# Reshaping a nanobody against pyruvate carboxylase subunit B

A tryptophan flanked by acidic residues marked this site, which also offered aliphatic side chains, lysines and arginines. The target was pyruvate carboxylase subunit B from Euryarchaeota, possibly a single domain of it.

Target sequence: MPERILRAPIPGIVQSIVVKEGQNVKFGETVVFINVMKMENPVAANANGKIKKVLVKEWDEIHYGDPLFIIEEK

Starting nanobody: QVQLVESGGGLVQPGGSLRLSCAASGSTSGVIIYGWYRQAPGEQRESVASMLNDGITVYADSVKGRFTISRDNAKNTVALQMNSLKPEDTAVYYCHAFERVGRSRGHYWGQGTQVTVSS

Nothing was measured: all structures and outcomes were computed predictions. Numbering is sequential along each chain, with no antibody scheme.

Initially, the nanobody's CDR2 lay against target Ile5, Lys53 and Ile70, its framework reached target Arg4 and Arg7, and CDR3 covered target Trp59, Asp60 and Asp66. Each design was built on and compared with the reference, meaning the best nanobody so far.

## p.Ile33Met and p.Leu52Trp

In CDR1, Ile33 rested on target Pro67; in CDR2, Leu52 lay against target Lys53 and Ile70. The pair scored below the reference and gave no reliable pose. Tryptophan may have been too bulky, though its effect was not isolated.

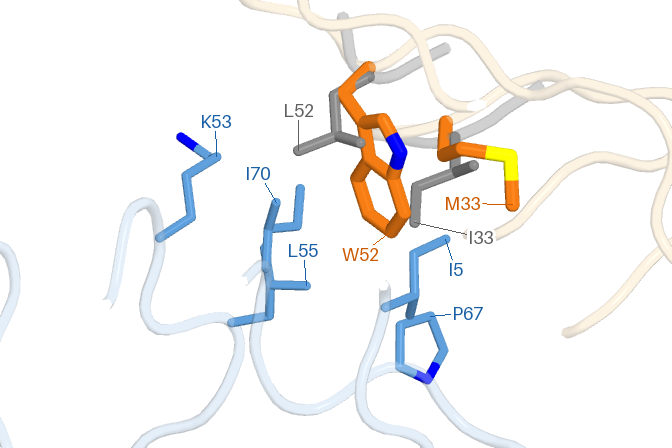
p.Ile33Met and p.Leu52Trp (old side chains gray, new orange) beside target Lys53, Pro67 and Ile70 (blue). Throughout, dashed lines are the polar contacts of just the one model drawn; the text follows the consensus of the predictions, so the two can differ.

## p.Ser50Glu

Ser50 in CDR2 only grazed target Arg7. With glutamate, computed binding went up, and this became the reference. Glu50 formed a salt bridge with that arginine and leaned on target Ile5, so both length and charge probably helped.

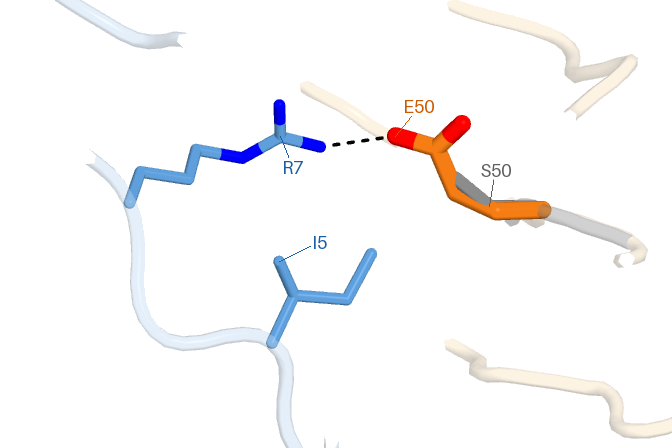
p.Ser50Glu beside target Ile5 and Arg7.

## p.Ile56Arg and p.Thr57Ala

Within CDR2, Ile56 lay along target Lys52 and Lys53, while Thr57 brushed target Glu3. These substitutions were predicted to diminish binding sharply. No dependable pose emerged; arginine beside two lysines suggested repulsion, but alanine could have contributed.

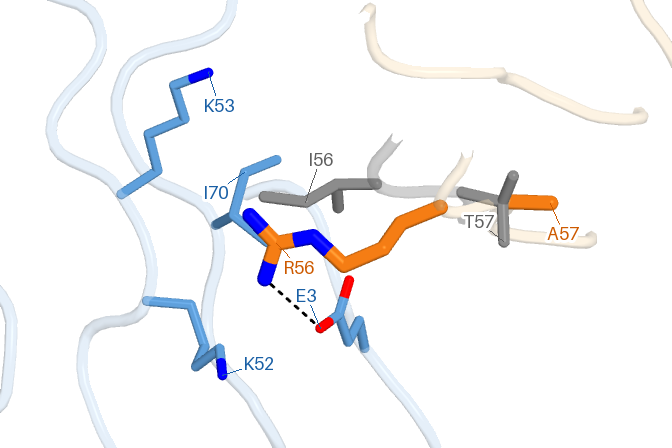
p.Ile56Arg and p.Thr57Ala near target Glu3, Lys52 and Lys53.

## p.Gly102Ser

Gly102 in CDR3 made marginal contact with target Asp60. Computed binding was essentially unchanged, and glycine stayed. Serine was equally peripheral, apparently adding nothing.

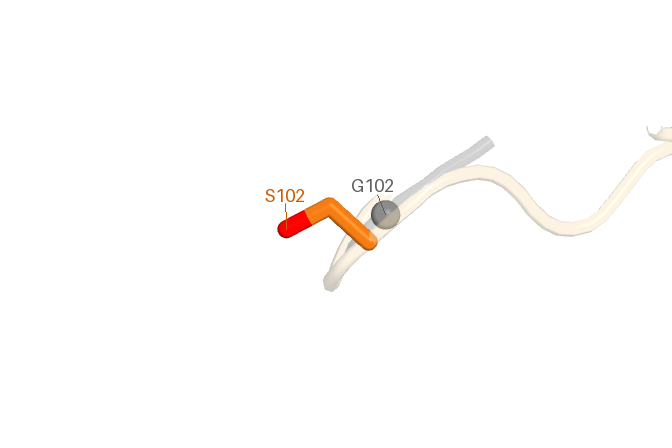
Close-up of p.Gly102Ser.

## p.Glu50Thr

The nanobody's Glu50 paired with target Arg7 and touched Ile5. Threonine scored far below the reference. The complex could not be placed reliably, plausibly because a short, neutral side chain cannot maintain the salt bridge.

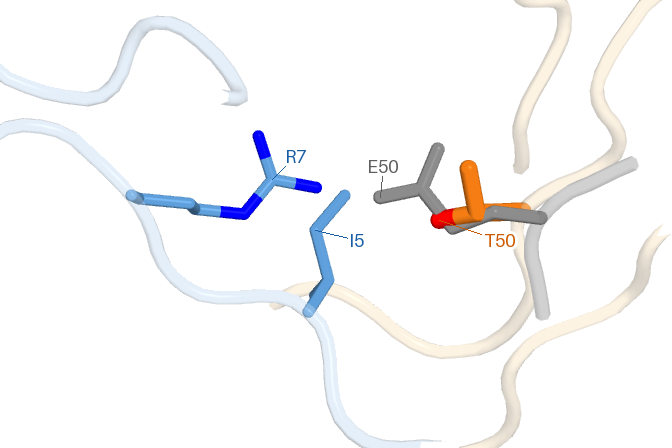
p.Glu50Thr beside target Ile5 and Arg7.

## p.Glu50Trp

The same glutamate, partner to target Ile5 and Arg7, became tryptophan. Computed binding went down steeply, without a trustworthy pose. Bulk seemed no replacement for negative charge.

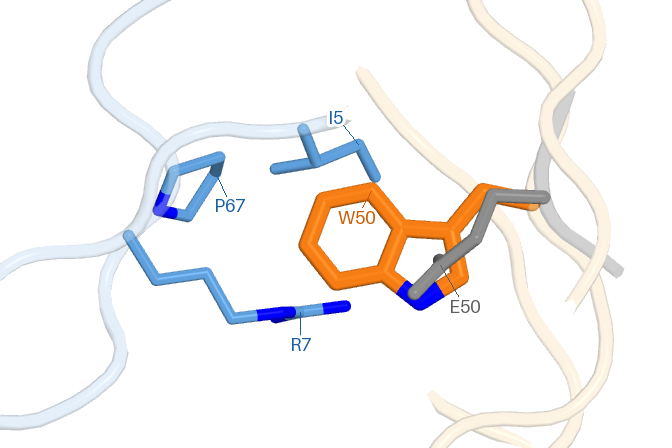
p.Glu50Trp with target Ile5, Arg7 and Pro67.

## p.Ile33Met and p.Ser104Asn

Ile33 touched target Pro67, whereas Ser104 in CDR3 had no stable partner. The pair was predicted to boost binding, and both were carried forward. Met33 reached target Ile5 as well as Pro67, while Asn104 remained free. In CDR3, Arg100 gained contacts with target Asp60, Asp66 and the Glu61 backbone, as the nanobody's Arg105 released Asp60. Flexible methionine may have fitted the hydrophobic surface better, but asparagine could also have reshaped CDR3.

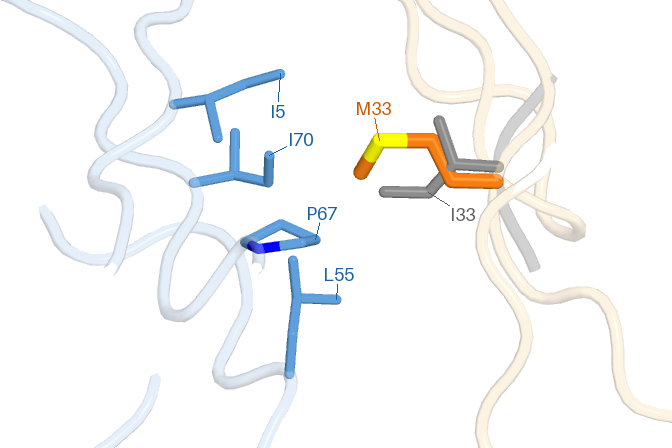
p.Ile33Met among target Ile5, Leu55, Pro67 and Ile70.

## p.Val101Arg

Val101 in CDR3 had no lasting target contact. Arginine scored below the reference. It found no partner either, but the nanobody's Arg100 lost its new contacts and Arg105 returned to target Asp60, suggesting an indirect effect on loop conformation.

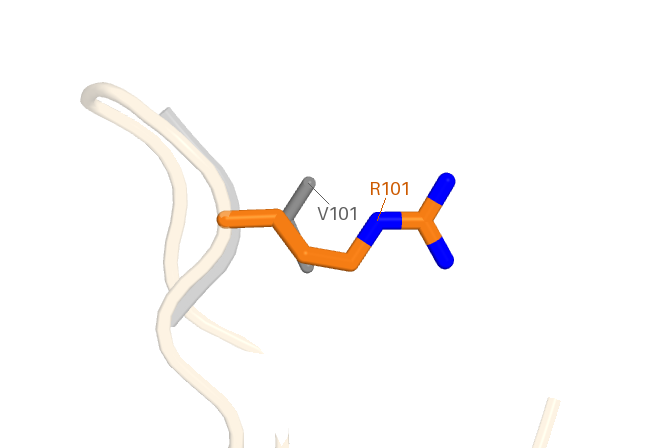
Close-up of p.Val101Arg.

## p.Leu52Ala and p.Gly102Val

Leu52 covered target Lys53 and Ile70; Gly102 skimmed target Lys57 and Asp60. Computed binding fell a long way. Ala52 kept only target Lys53, Val102 stayed marginal, and framework Asp61 lost its salt bridge to target Arg4. Although Met33 shifted onto target Ile70, lost leucine packing was a plausible cause, as was a stiffer CDR3.

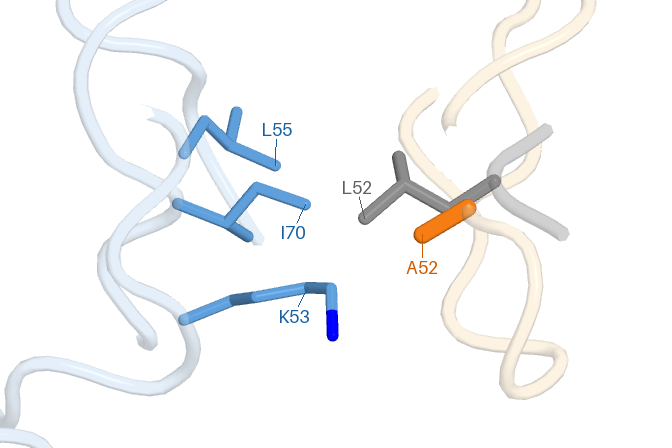
p.Leu52Ala facing target Lys53, Leu55 and Ile70.

## p.Ile56Val

Ile56 contacted target Lys52 and Lys53. Valine scored about level with the reference and was not adopted. It retained only target Lys52, while the nanobody's Leu52 gained target Leu55; a smaller hydrophobe apparently sufficed.

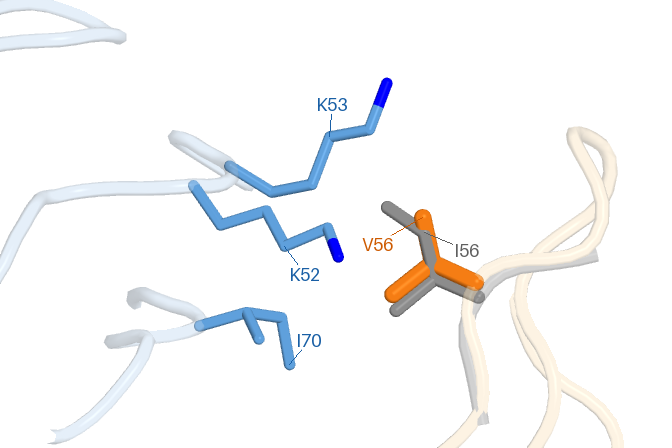
p.Ile56Val beside target Lys52, Lys53 and Ile70.

## p.Ile56Thr

Ile56, against the same two target lysines, became threonine. This was predicted to diminish binding. Like the similarly shaped valine, threonine kept only target Lys52, so the cost probably came from placing a hydroxyl against the lysine's hydrocarbon stem.

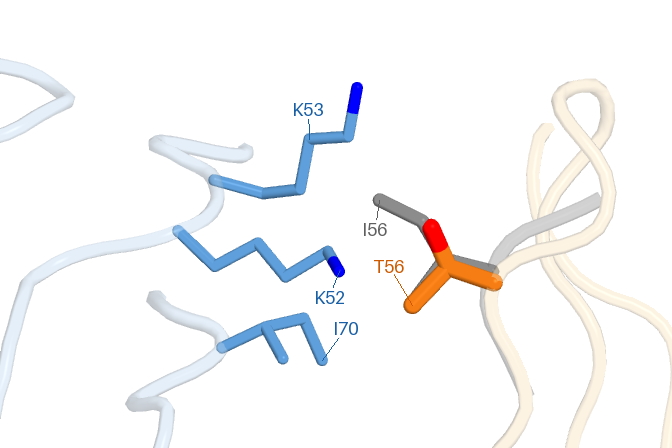
p.Ile56Thr beside target Lys52, Lys53 and Ile70.

## p.Ile32Leu

Ile32 in CDR1 just reached target Leu55. With leucine, computed binding went down. Leu32 had no persistent contact, though losing so faint a touch hardly explained the result.

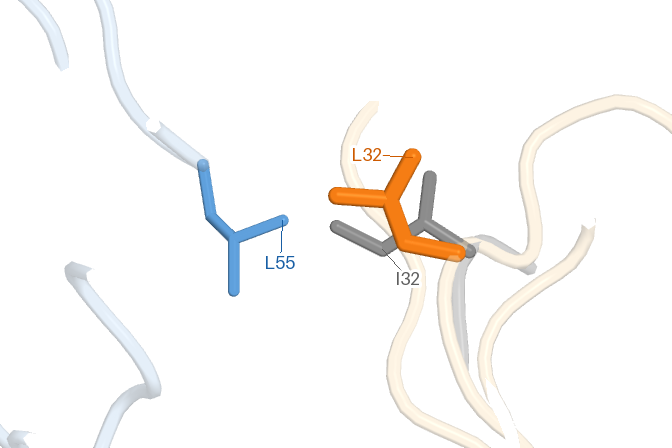
p.Ile32Leu near target Leu55.

## p.Val58Ser

Val58 in CDR2 nestled among target Glu3, Arg4, Ile5 and Ile70. Serine scored far below the reference. It kept target Ile5 and hydrogen-bonded to the Glu3 backbone, which apparently could not repay the lost nonpolar packing.

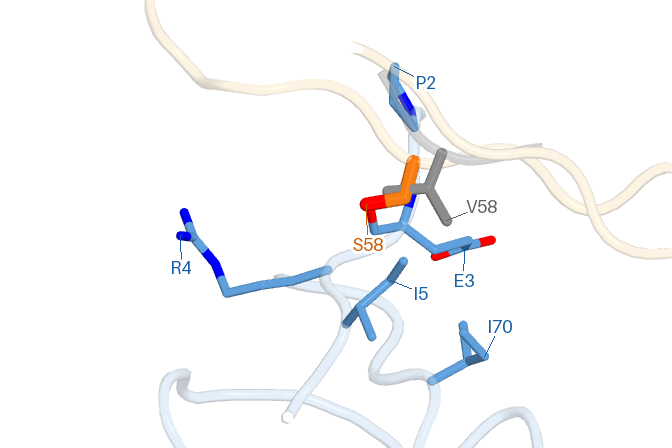
p.Val58Ser among target Glu3, Arg4, Ile5 and Ile70.

## p.Met33Phe and p.Arg103Gln

Met33 spanned target Ile5 and Pro67; Arg103 in CDR3 lay on target Trp59 and shared a backbone hydrogen bond with Glu61. Predicted binding dropped heavily, and no convincing pose remained. A rigid ring might have crowded the interface, or glutamine might have covered the tryptophan poorly.

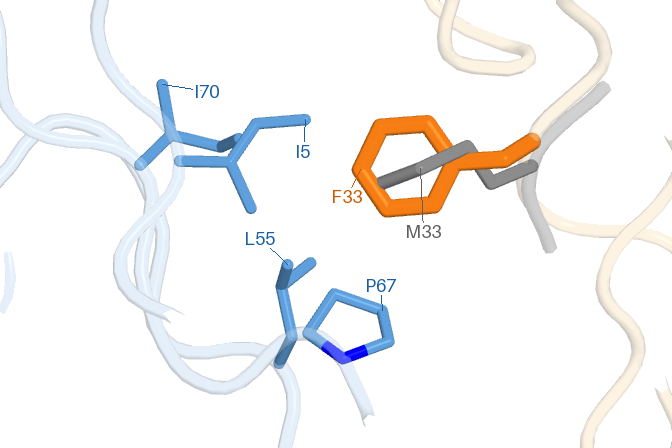
p.Met33Phe among target Ile5, Leu55, Pro67 and Ile70.

## p.Ile56Thr and p.Val58Leu

Ile56 met target Lys52 and Lys53, and Val58 sat against target Glu3, Arg4, Ile5 and Ile70. The design scored far below the reference, its placement uncertain. Since threonine alone had cost less, leucine probably added a penalty by overfilling valine's space.

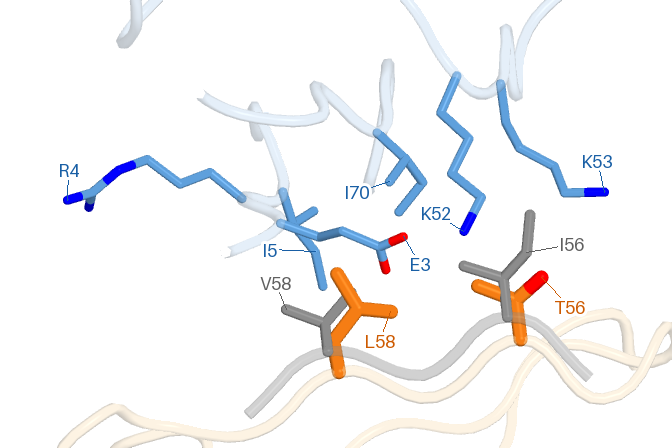
p.Ile56Thr and p.Val58Leu with target Ile5, Lys52, Lys53 and Ile70.

## p.Ile32Lys and p.Arg100Phe

Ile32 grazed target Leu55, while Arg100 formed salt bridges with target Asp60 and Asp66 and bonded to the Glu61 backbone. Together the substitutions were predicted to diminish binding greatly. Lys32 found no steady partner, and Phe100 settled on target Leu55, Val56 and Asp60. Lost charge pairing was a likely contributor, though inseparable from the lysine's effect.

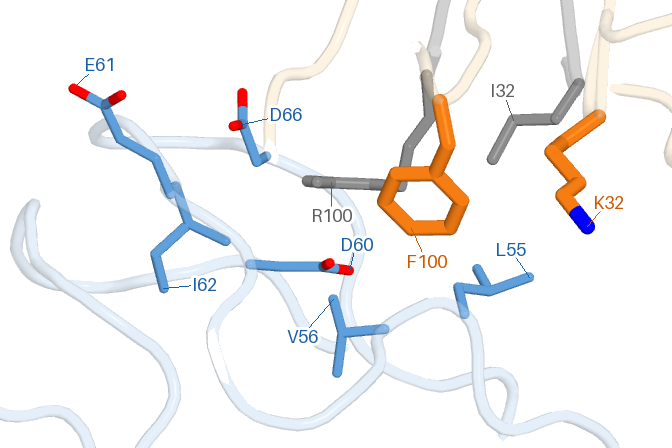
p.Ile32Lys and p.Arg100Phe with target Leu55, Asp60 and Asp66.

## p.Ile32Phe

Ile32, at the edge of target Leu55, became phenylalanine. Computed binding declined. The ring made only glancing contact, while Met33 lost target Ile5 and Arg100 lost its bond to target Glu61. Position 32 may therefore have helped position the loops.

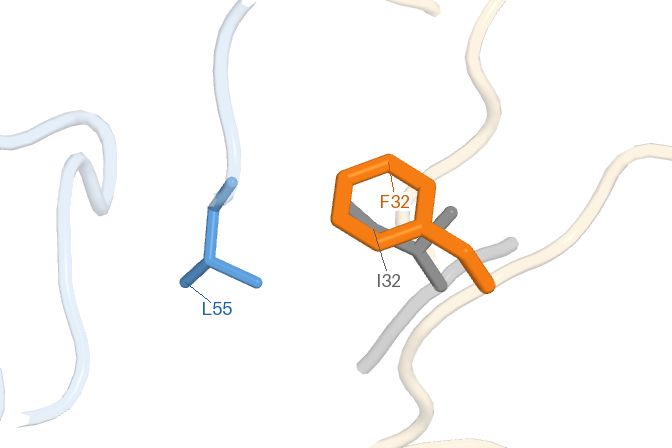
p.Ile32Phe near target Leu55.

## p.His107Gln

His107 in CDR3 hydrogen-bonded to target Asp66. The glutamine design scored far above the reference and replaced it. Yet Gln107 held no stable target contact, and Arg100 lost its salt bridge to target Asp66. The contacts did not explain the gain.

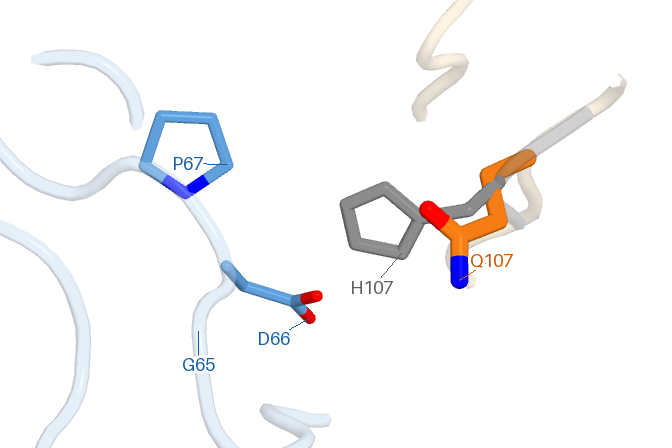
p.His107Gln near target Gly65, Asp66 and Pro67.

## p.Thr57Tyr and p.Arg105Tyr

Thr57 brushed target Glu3; Arg105 now hydrogen-bonded to target His63 and formed a salt bridge with Asp66. Computed binding went down sharply. Tyr57 remained peripheral, but Tyr105 moved to target Leu55, Val56, Asp60 and Ile62, and the nanobody's Arg100 ended up near the like-charged target Lys57. Disturbed charge pairing seemed likely, although neither tyrosine was tested alone.

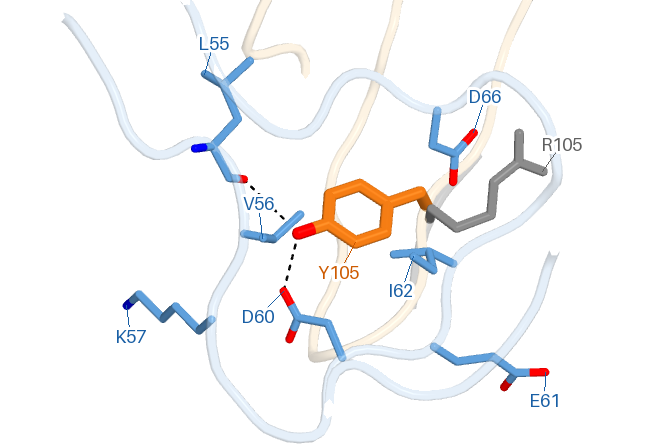
p.Arg105Tyr with target Val56, Asp60, Ile62 and Asp66.

## The resulting nanobody

The best design combined p.Ile33Met, p.Ser50Glu, p.Ser104Asn and p.His107Gln. It scored far above the starting nanobody, with a confidently predicted interface.

Its sequence: QVQLVESGGGLVQPGGSLRLSCAASGSTSGVIMYGWYRQAPGEQRESVAEMLNDGITVYADSVKGRFTISRDNAKNTVALQMNSLKPEDTAVYYCHAFERVGRNRGQYWGQGTQVTVSS

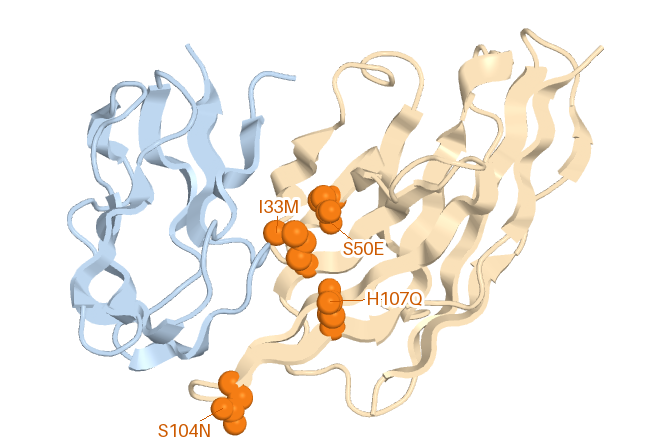
The whole complex, with the target pale blue, the nanobody pale orange and substituted side chains as orange spheres.

## What this target wanted

The predictions favored a closely fitted hydrophobic center: Met33, Leu52 and Val58 over target Ile5, Leu55, Pro67 and Ile70, with isoleucine or valine at nanobody position 56 against target Lys52.

Around it, they favored complementary charge, most clearly Glu50 opposite target Arg7. In CDR3, Arg100 met target Asp60, Arg103 target Trp59, and Arg105 target His63 and Asp66, although these arginines were replaced only in paired substitutions. Three unvaried residues also made contacts: Tyr37 with target Arg7, Asp54 with target Lys53, and Phe98 with target Asp66 and Pro67. The nanobody's Ile32 and Gln107 were preferred despite little direct contact.

The predictions argued against removing the charge at nanobody position 50, placing polar residues at 56 or 58, and adding arginine at 101. Less certainly, they disfavored resizing Leu52, enlarging Val58, putting a ring at 33 and giving up the contacting CDR3 arginines.